Researcher: The target is a DUF86 domain-containing protein from Methanosarcinales: MEIDQDVIESKLDIIERNLEFLDEFEYTDSEEFLGSYRGVQAAKYSLLEITECCIDIASHIIAVKSMGRAEEYRGMFHLLGEKGVIEKDLAERLGDLAGFRNLLVHRYGDVDNAVVLEMIQSELADVVEFERAVVRFVDRGQ

The starting nanobody, numbered sequentially, is: QVQLVESGGGLVQVGGSLRLSCVVSGSVDDVFRMGWYRQAPGKRREMVADISSSDSAHYAGSVKGRFTISRDNAKKTSYLQMNNVKPEDTGVYYCRLLAIGIYWGQGTQVTVSS

Computed backbone of the complex, before any changes:
């Protein structure tokens, strides 16, 4: 089965749109961020969308290339690292991002919004690196 | 309630070594990072090192190659091994936990003497 380039491109487009939006918070201090309810809610949703798209891309590649099974989202990135789609260190860092996505989904009201800002300012470079690795992987074909 | 308790601070000679420990007490799930920050008098608190749940470590440029961060998940403890210390390493060192919230210790003083 071939990788569906339309699926990959659609997910990358969503990631890029949200990364572009979140870039406005790169140098925002925590007081400014926490004082904007609309900004906080939008940022949380954008992080959620980015993370879900990364998981969807990983799931697609794993399924199409028959790379094995993962019990949870962190395991999906680990498999991509083992199979050389992404660097192993990147796989572990993306696993941390998947863990944060689970908090946003299952413990939404308990998440400290200062943590949201921290994740925006420190973790989005890993998403960009993931995008580049995916593009290289797809360009090389099978 | 989550508490962070630092230990191991004190006076150390230039070129010497010191090991800081931070123990997390209380119930905290899904710890993403444990880290060490420091604050010199009149300066902003700055990151020294952090380590992810997968043991991926990052260091400030000023300490890279001299300091090593590690963690022991079973003991809920992070360590900062400070080697070849310099006068500019003097400051209050704070343990930081990144999980569902951001948690800080009270800090431990490190003083590097010539």
């Amino acid at each position: 089965m071939e990788i569906d380039q339309d699926v990959i491109e659609s997910k990358l487009d969503i990631i890029e749109r949200n990364l572009e939006f979140l870039d406005e918070f790169e140098y925002t201090d925590s007081e400014e961020f926490l004082g904007s309810y609309r900004g906080v809610q939008a940022a949380k949703y954008s992080l959620l969308e980015i993370t879900e798209c990364c998981i969807d891309i990983a799931s697609h590649i794993i399924a199409v290339k028959s790379m094995g099974r993962a019990e949870e989202y962190r395991g999906m990135f680990h498999l991509l690292g083992e199979k050389g789609v992404i660097e192993k260190d990147l796989a572990e860092r993306l696993g941390d991002l998947a863990g944060f996505r689970n908090l946003l989904v299952h413990r939404y009201g308990d998440v400290d919004n200062a943590v949201v800002l921290e994740m925006i300012q420190s973790e989005l470079a890993d998403v960009v690196e993931f995008e580049r690795a995916v593009v290289r992987f797809v360009d090389r074909g099978q | 309630q989550v508490q962070l308790v630092e230990s191991g601070g004190g006076l150390v000679q230039v070129g010497g070594s010191l090991r800081l420990s931070c123990v997390v007490s209380g119930s905290v799930d899904d710890v993403f990072r444990m880290g060490w920050y420091r604050q010199a008098p009149g300066k902003r608190r700055e990151m020294v090192a952090d380590i992810s749940s997968s043991d991926s470590a990052h260091y400030a440029g000023s300490v890279k190659g001299r300091f090593t961060i590690s963690r022991d998940n079973a003991k809920k403890t992070s360590y900062l091994q400070m080697n070849n210390v310099k006068p500019e390493d003097t400051g209050v060192y704070y343990c930081r936990l990144l999980a569902i919230g951001i948690y800080w210790g009270q800090g431990t003083q490190v003083t590097v003497s010539s």

Modeller: Every structure and binding effect here is inferred by computation rather than observed.

Researcher: What happens with tryptophan in place of Phe32, arginine in place of Ser53, asparagine in place of Ser56 and phenylalanine in place of Ile100?

Modeller: Phe32 rests on the target's Gly99, Phe100 and Leu103, Ser53 hydrogen-bonds to its Asp96, and Ser56 grazes its Arg93. Ile100 lies against target Arg107, Asp110 and Val111, with a backbone hydrogen bond to Asp112. This variant is predicted to destabilize the complex severely. No reliable pose emerges, and no single replacement can be blamed.

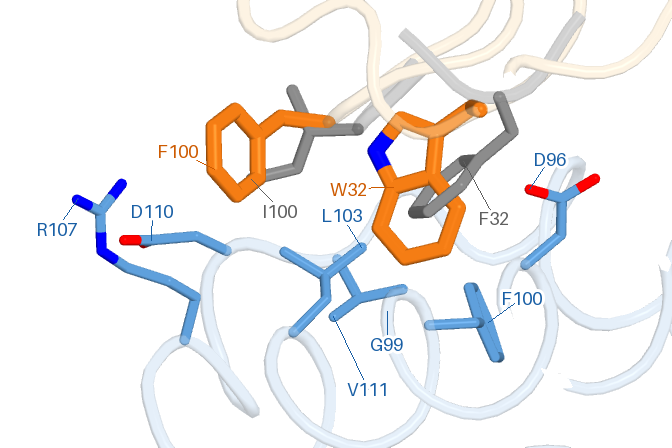
Tryptophan at 32 and phenylalanine at 100 near target Phe100, Leu103 and Arg107, with old side chains gray, new ones orange and target residues blue. Throughout, dashed lines are the polar contacts of just the one model drawn; the description keeps to bonds found in a majority of the models.

Researcher: And leucine in place of Phe32, glutamate in place of Ser53, isoleucine in place of Ala99 and arginine in place of Ile100?

Modeller: Three of those sites are familiar, and Ala99 just brushes target Val115. The combination comes out far behind in the prediction, with uncertain placement. Glutamate near target Asp96 and arginine near target Arg107 might both meet repulsion.

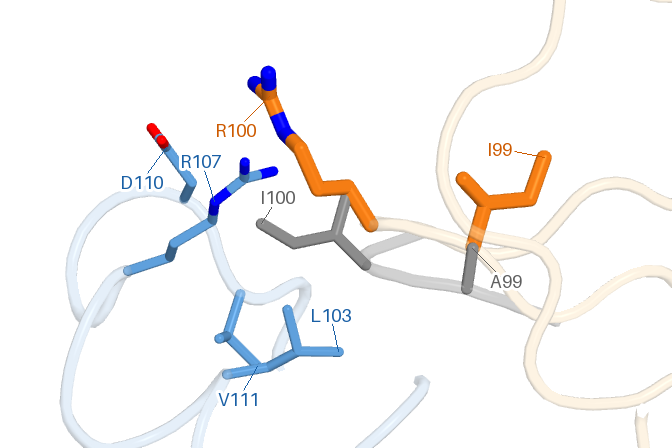
Arginine at 100 and isoleucine at 99, with target Leu103, Arg107, Asp110 and Val111.

Researcher: What about asparagine in place of Ser54?

Modeller: That CDR2 serine sits against target Glu92. The variant is predicted to bind more weakly. Its pose is unresolved, so crowding is only a guess.

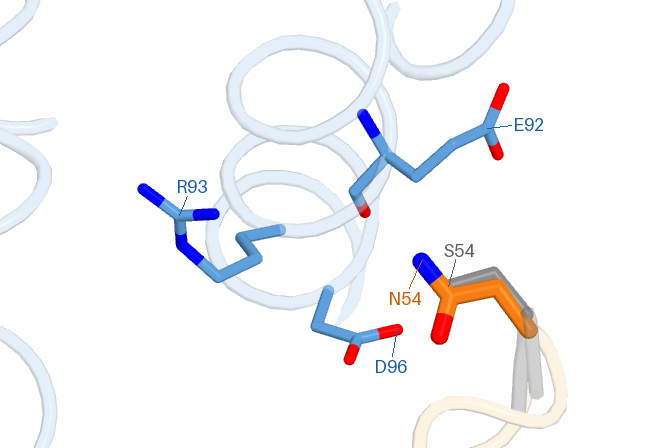
Asparagine at 54 near target Glu92, Arg93 and Asp96.

Researcher: Phenylalanine in place of Gly101?

Modeller: Gly101, in CDR3, lightly touches target Asp112 and Val115. Phenylalanine is predicted to impair binding. There is no dependable pose, though the ring may be too bulky here.

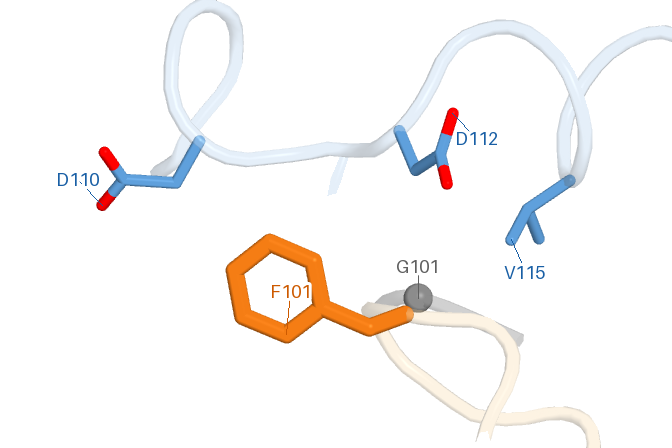
Phenylalanine at 101 near target Asp110, Asp112 and Val115.

Researcher: Take threonine in place of Ser54, serine in place of Arg96, valine in place of Ile100 and aspartate in place of Gly101.

Modeller: Besides the contacts described, this involves Arg96's salt bridge to target Glu118. Predicted binding is much weaker, and the nanobody finds no settled position. Losing that bridge and adding an acid near target Asp112 could both contribute.

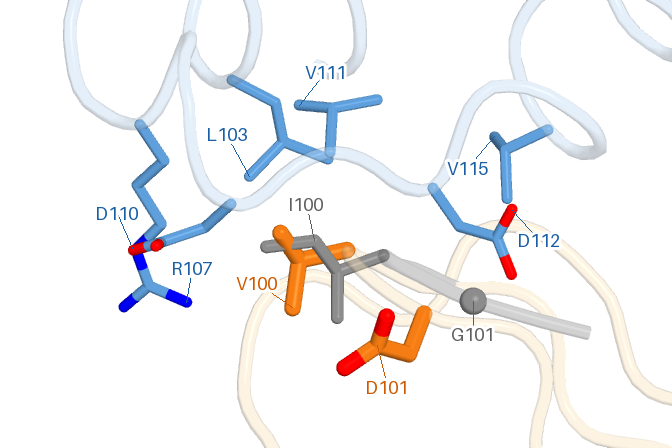
Valine at 100 and aspartate at 101 near target Arg107, Val111 and Asp112.

Researcher: How does threonine in place of Gly101 fare?

Modeller: The glycine offers target Asp112 and Val115 only a glancing touch. Threonine is predicted to stabilize the complex, and this variant becomes the current lead. It nestles against target Asp112 and hydrogen-bonds to it, suggesting that a small, neutral donor suits this spot.

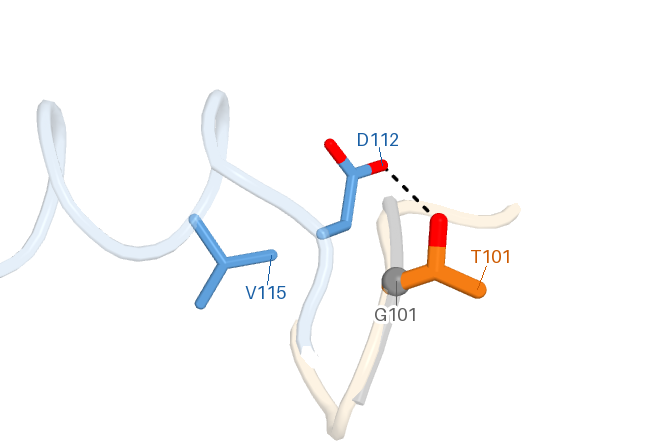
Threonine at 101 beside target Asp112 and Val115.

Researcher: And arginine in place of Ser53, by itself?

Modeller: Ser53 has its hydrogen bond to target Asp96. Predicted binding is essentially unchanged, so the current lead stays. Arginine leans on that aspartate but approaches the target's positive Arg74, which may cancel any benefit.

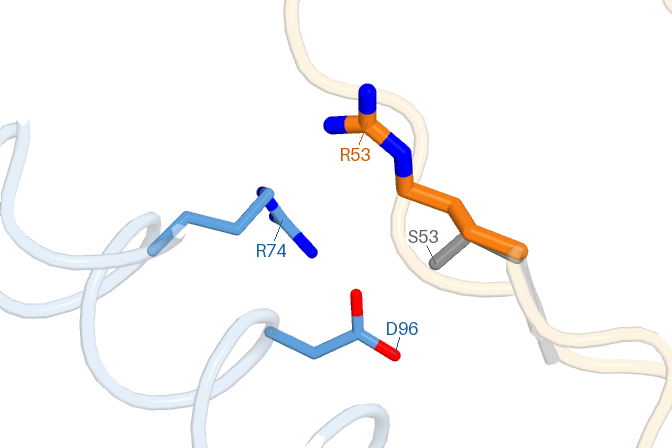
Arginine at 53 with target Arg74 and Asp96.

Researcher: Aspartate in place of Ala99?

Modeller: The alanine makes only marginal contact with target Val115. Aspartate is predicted to impair binding sharply. Its own contact is equally faint, while the binder's Leu98 loses its packing against target Glu118. A negative charge may be unwelcome near this acidic patch, though the contacts hardly explain so large an effect.

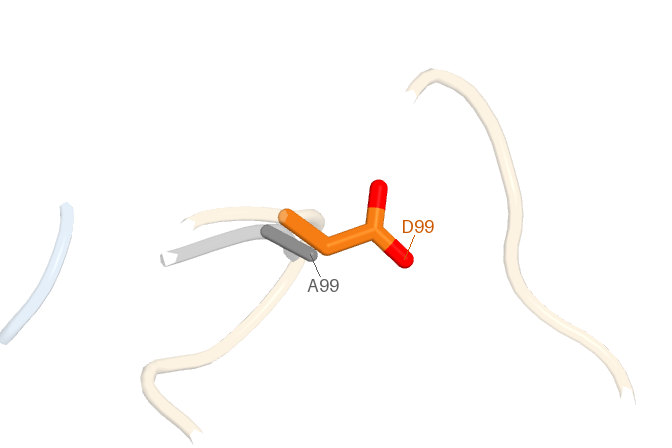
Aspartate at 99, with no target residue close enough to draw.

Researcher: What does glutamate in place of Arg96 do?

Modeller: This CDR3 arginine pairs with target Glu118. The variant falls behind the current lead in the prediction. Two negative groups now sit close together, probably turning attraction into repulsion.

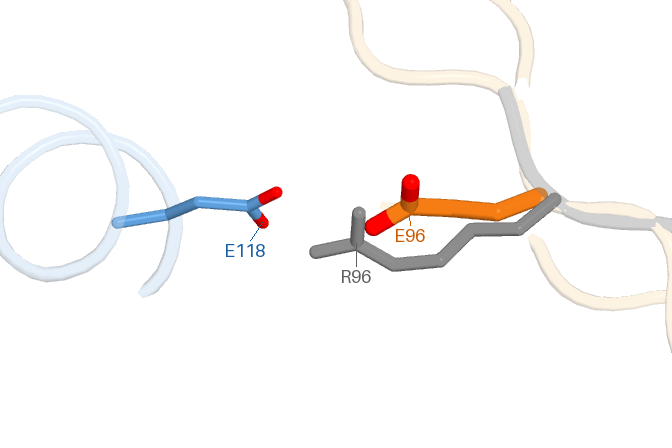
Glutamate at 96 near target Glu118.

Researcher: Consider tryptophan in place of Ser53, tyrosine in place of Ser54, tyrosine in place of Arg96 and leucine in place of Ile100.

Modeller: The originals contact target Asp96, Glu92, Glu118 and the Arg107 region, respectively, with Ile100 also reaching target Leu103. Together these replacements are predicted to destabilize the complex greatly. Without a trustworthy pose, I cannot separate added bulk from the missing salt bridge.

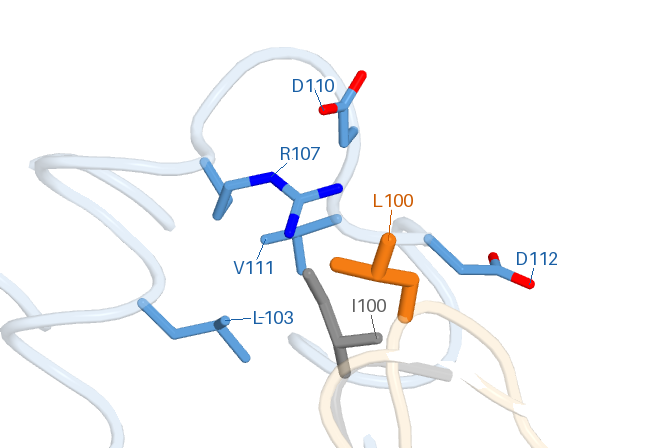
Leucine at 100 among target Leu103, Arg107, Asp110, Val111 and Asp112.

Researcher: Glycine in place of Ser54?

Modeller: The serine still presses on target Glu92. Glycine is predicted to improve binding and joins Thr101 in the current lead. It only skims target Asp89 and Glu92, but the binder's Asp30 gains a salt bridge to target Arg74. Removing the side chain may let the loops settle differently.

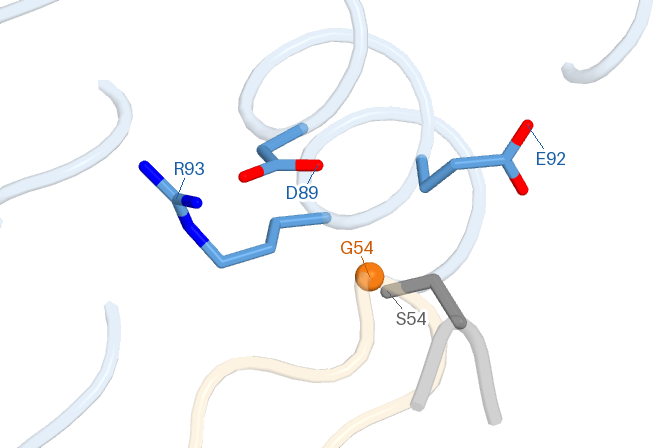
Glycine at 54 near target Asp89, Glu92 and Arg93.

Researcher: Then what about glutamate in place of Asp30?

Modeller: Asp30, in CDR1, holds that bridge to target Arg74. The variant comes out level in the prediction and is not kept. Glutamate preserves the bridge and also touches target Gly99, so either acid seems to serve.

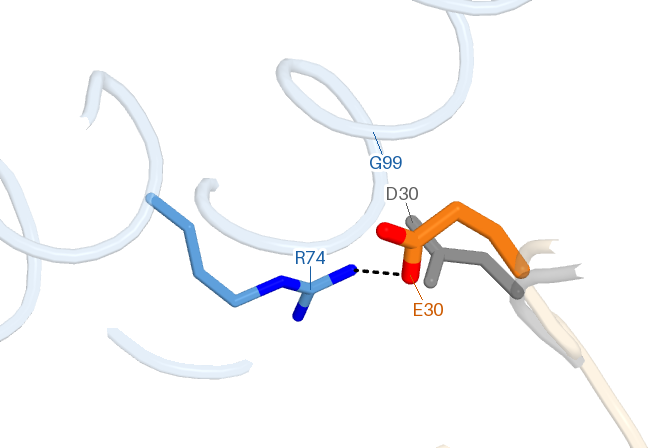
Glutamate at 30 with target Arg74 and Gly99.

Researcher: And glycine in place of Asp30?

Modeller: The same link to target Arg74 is involved. This variant is predicted to bind more weakly. Only a faint touch on target Leu103 remains, likely because glycine can supply neither charge pairing nor side-chain packing.

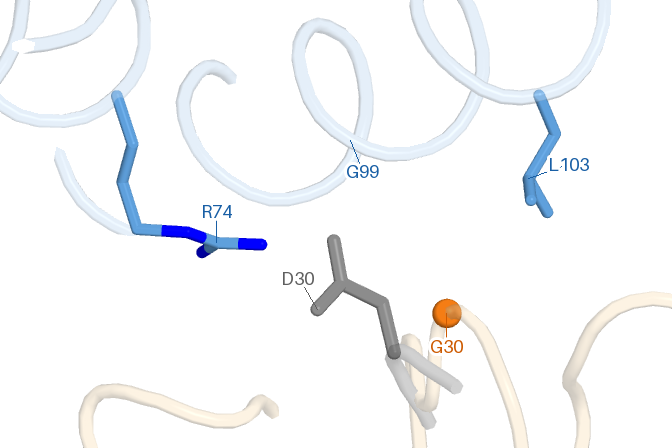
Glycine at 30 near target Arg74, Gly99 and Leu103.

Researcher: Isoleucine in place of Phe32?

Modeller: The ring covers target Asp96, Gly99, Phe100 and Leu103. Predicted binding is about the same, and the current lead stands. Isoleucine trades target Gly99 for Met119. The binder's Asp30 swaps its salt bridge for packing on target Leu103, while Arg33 pairs with target Asp96 and Ser53 hydrogen-bonds to target Arg74. Gains and losses apparently balance.

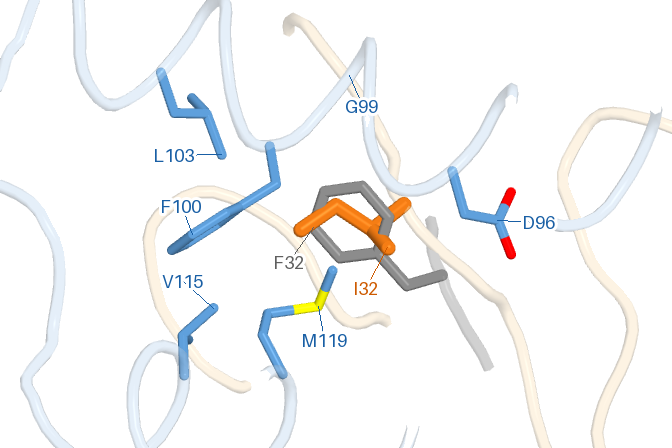
Isoleucine at 32 near target Asp96, Phe100, Leu103 and Met119.

Researcher: What about leucine in place of Phe32, lysine in place of Arg33, tyrosine in place of Ser53 and asparagine in place of His58?

Modeller: Phe32 covers that same patch, Arg33 forms a salt bridge with target Glu123, Ser53 bonds to target Asp96, and His58 has no lasting contact. The variant is predicted to bind more tightly, so all four enter the current lead.

Leu32 keeps target Asp96, Gly99 and Phe100, Lys33 retains the bridge, and Asn58 stays out of contact. Tyr53 lies against target Arg74, its backbone bonding to target Asp96. The binder's Val31 gains a backbone hydrogen bond to target Arg74, while Asp30 exchanges its bridge for packing on target Gly99 and Leu103. Aromatic rings often sit well against arginine, but no replacement can take sole credit.

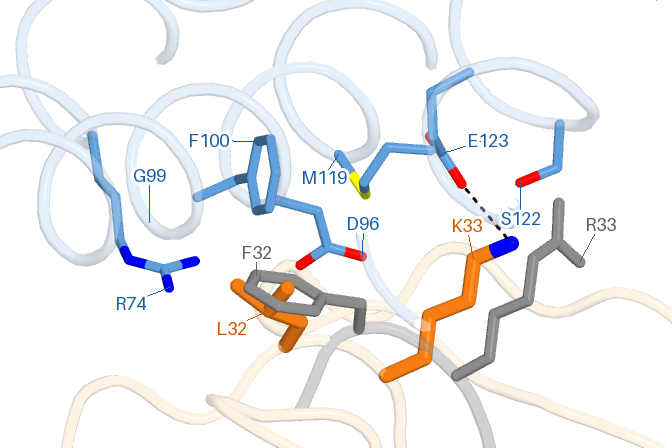
Leucine at 32 and lysine at 33, with target Asp96, Gly99, Phe100 and Glu123.

Researcher: And lysine in place of Gly54?

Modeller: The glycine scarcely reaches target Glu92. Lysine comes out far behind in the prediction. It packs against that glutamate without a salt bridge, and the binder's Leu32, Lys33 and Ser56 gain contacts. However, Asp29 loses a bridge to target Arg107, Asp30 leaves target Gly99, and Val31 loses its bond to target Arg74. The long side chain may shift the nanobody and unseat CDR1.

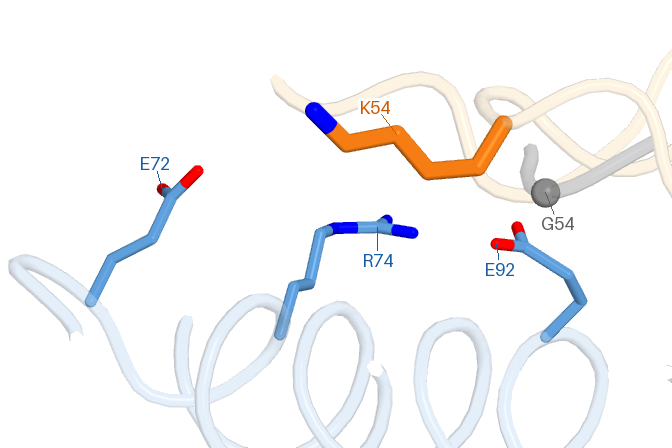
Lysine at 54 with target Glu72, Arg74 and Glu92.

Researcher: Which design is best overall?

Modeller: The current lead, carrying Leu32, Lys33, Tyr53, Gly54, Asn58 and Thr101. It is predicted to bind far more tightly than the start, with a confidently modelled interface: QVQLVESGGGLVQVGGSLRLSCVVSGSVDDVLKMGWYRQAPGKRREMVADISYGDSANYAGSVKGRFTISRDNAKKTSYLQMNNVKPEDTGVYYCRLLAITIYWGQGTQVTVSS

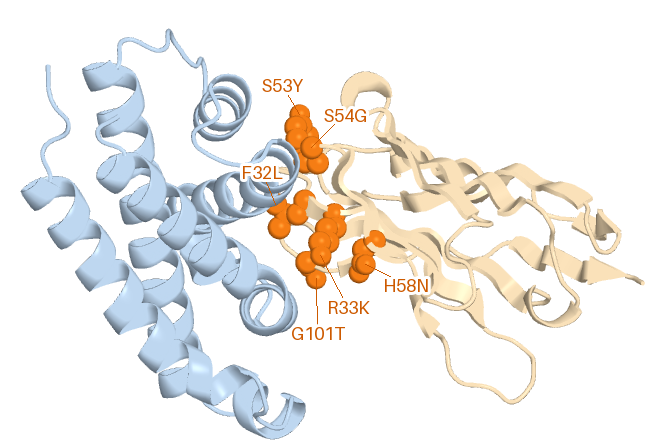
The final complex, with the target pale blue, the binder pale orange and side chains that differ from the start as orange spheres.

Researcher: What does this target want from a binder?

Modeller: In CDR1, the predictions favor an acid at 30, a hydrophobic side chain at 32 against target Phe100, and a positive charge at 33 facing target Glu123. Asp29 also pairs with target Arg107, though it is never varied. In CDR2, they favor glycine at 54 and accommodate tyrosine at 53 beside target Arg74.

In CDR3, they favor arginine at 96 for target Glu118 and a small hydrogen-bond donor at 101 for target Asp112. Leu98 and Ile100 supply packing, although neither is changed on its own. The predictions argue against larger side chains at 54, glycine at 30, a bulky ring at 101, and acids at 96 or 99.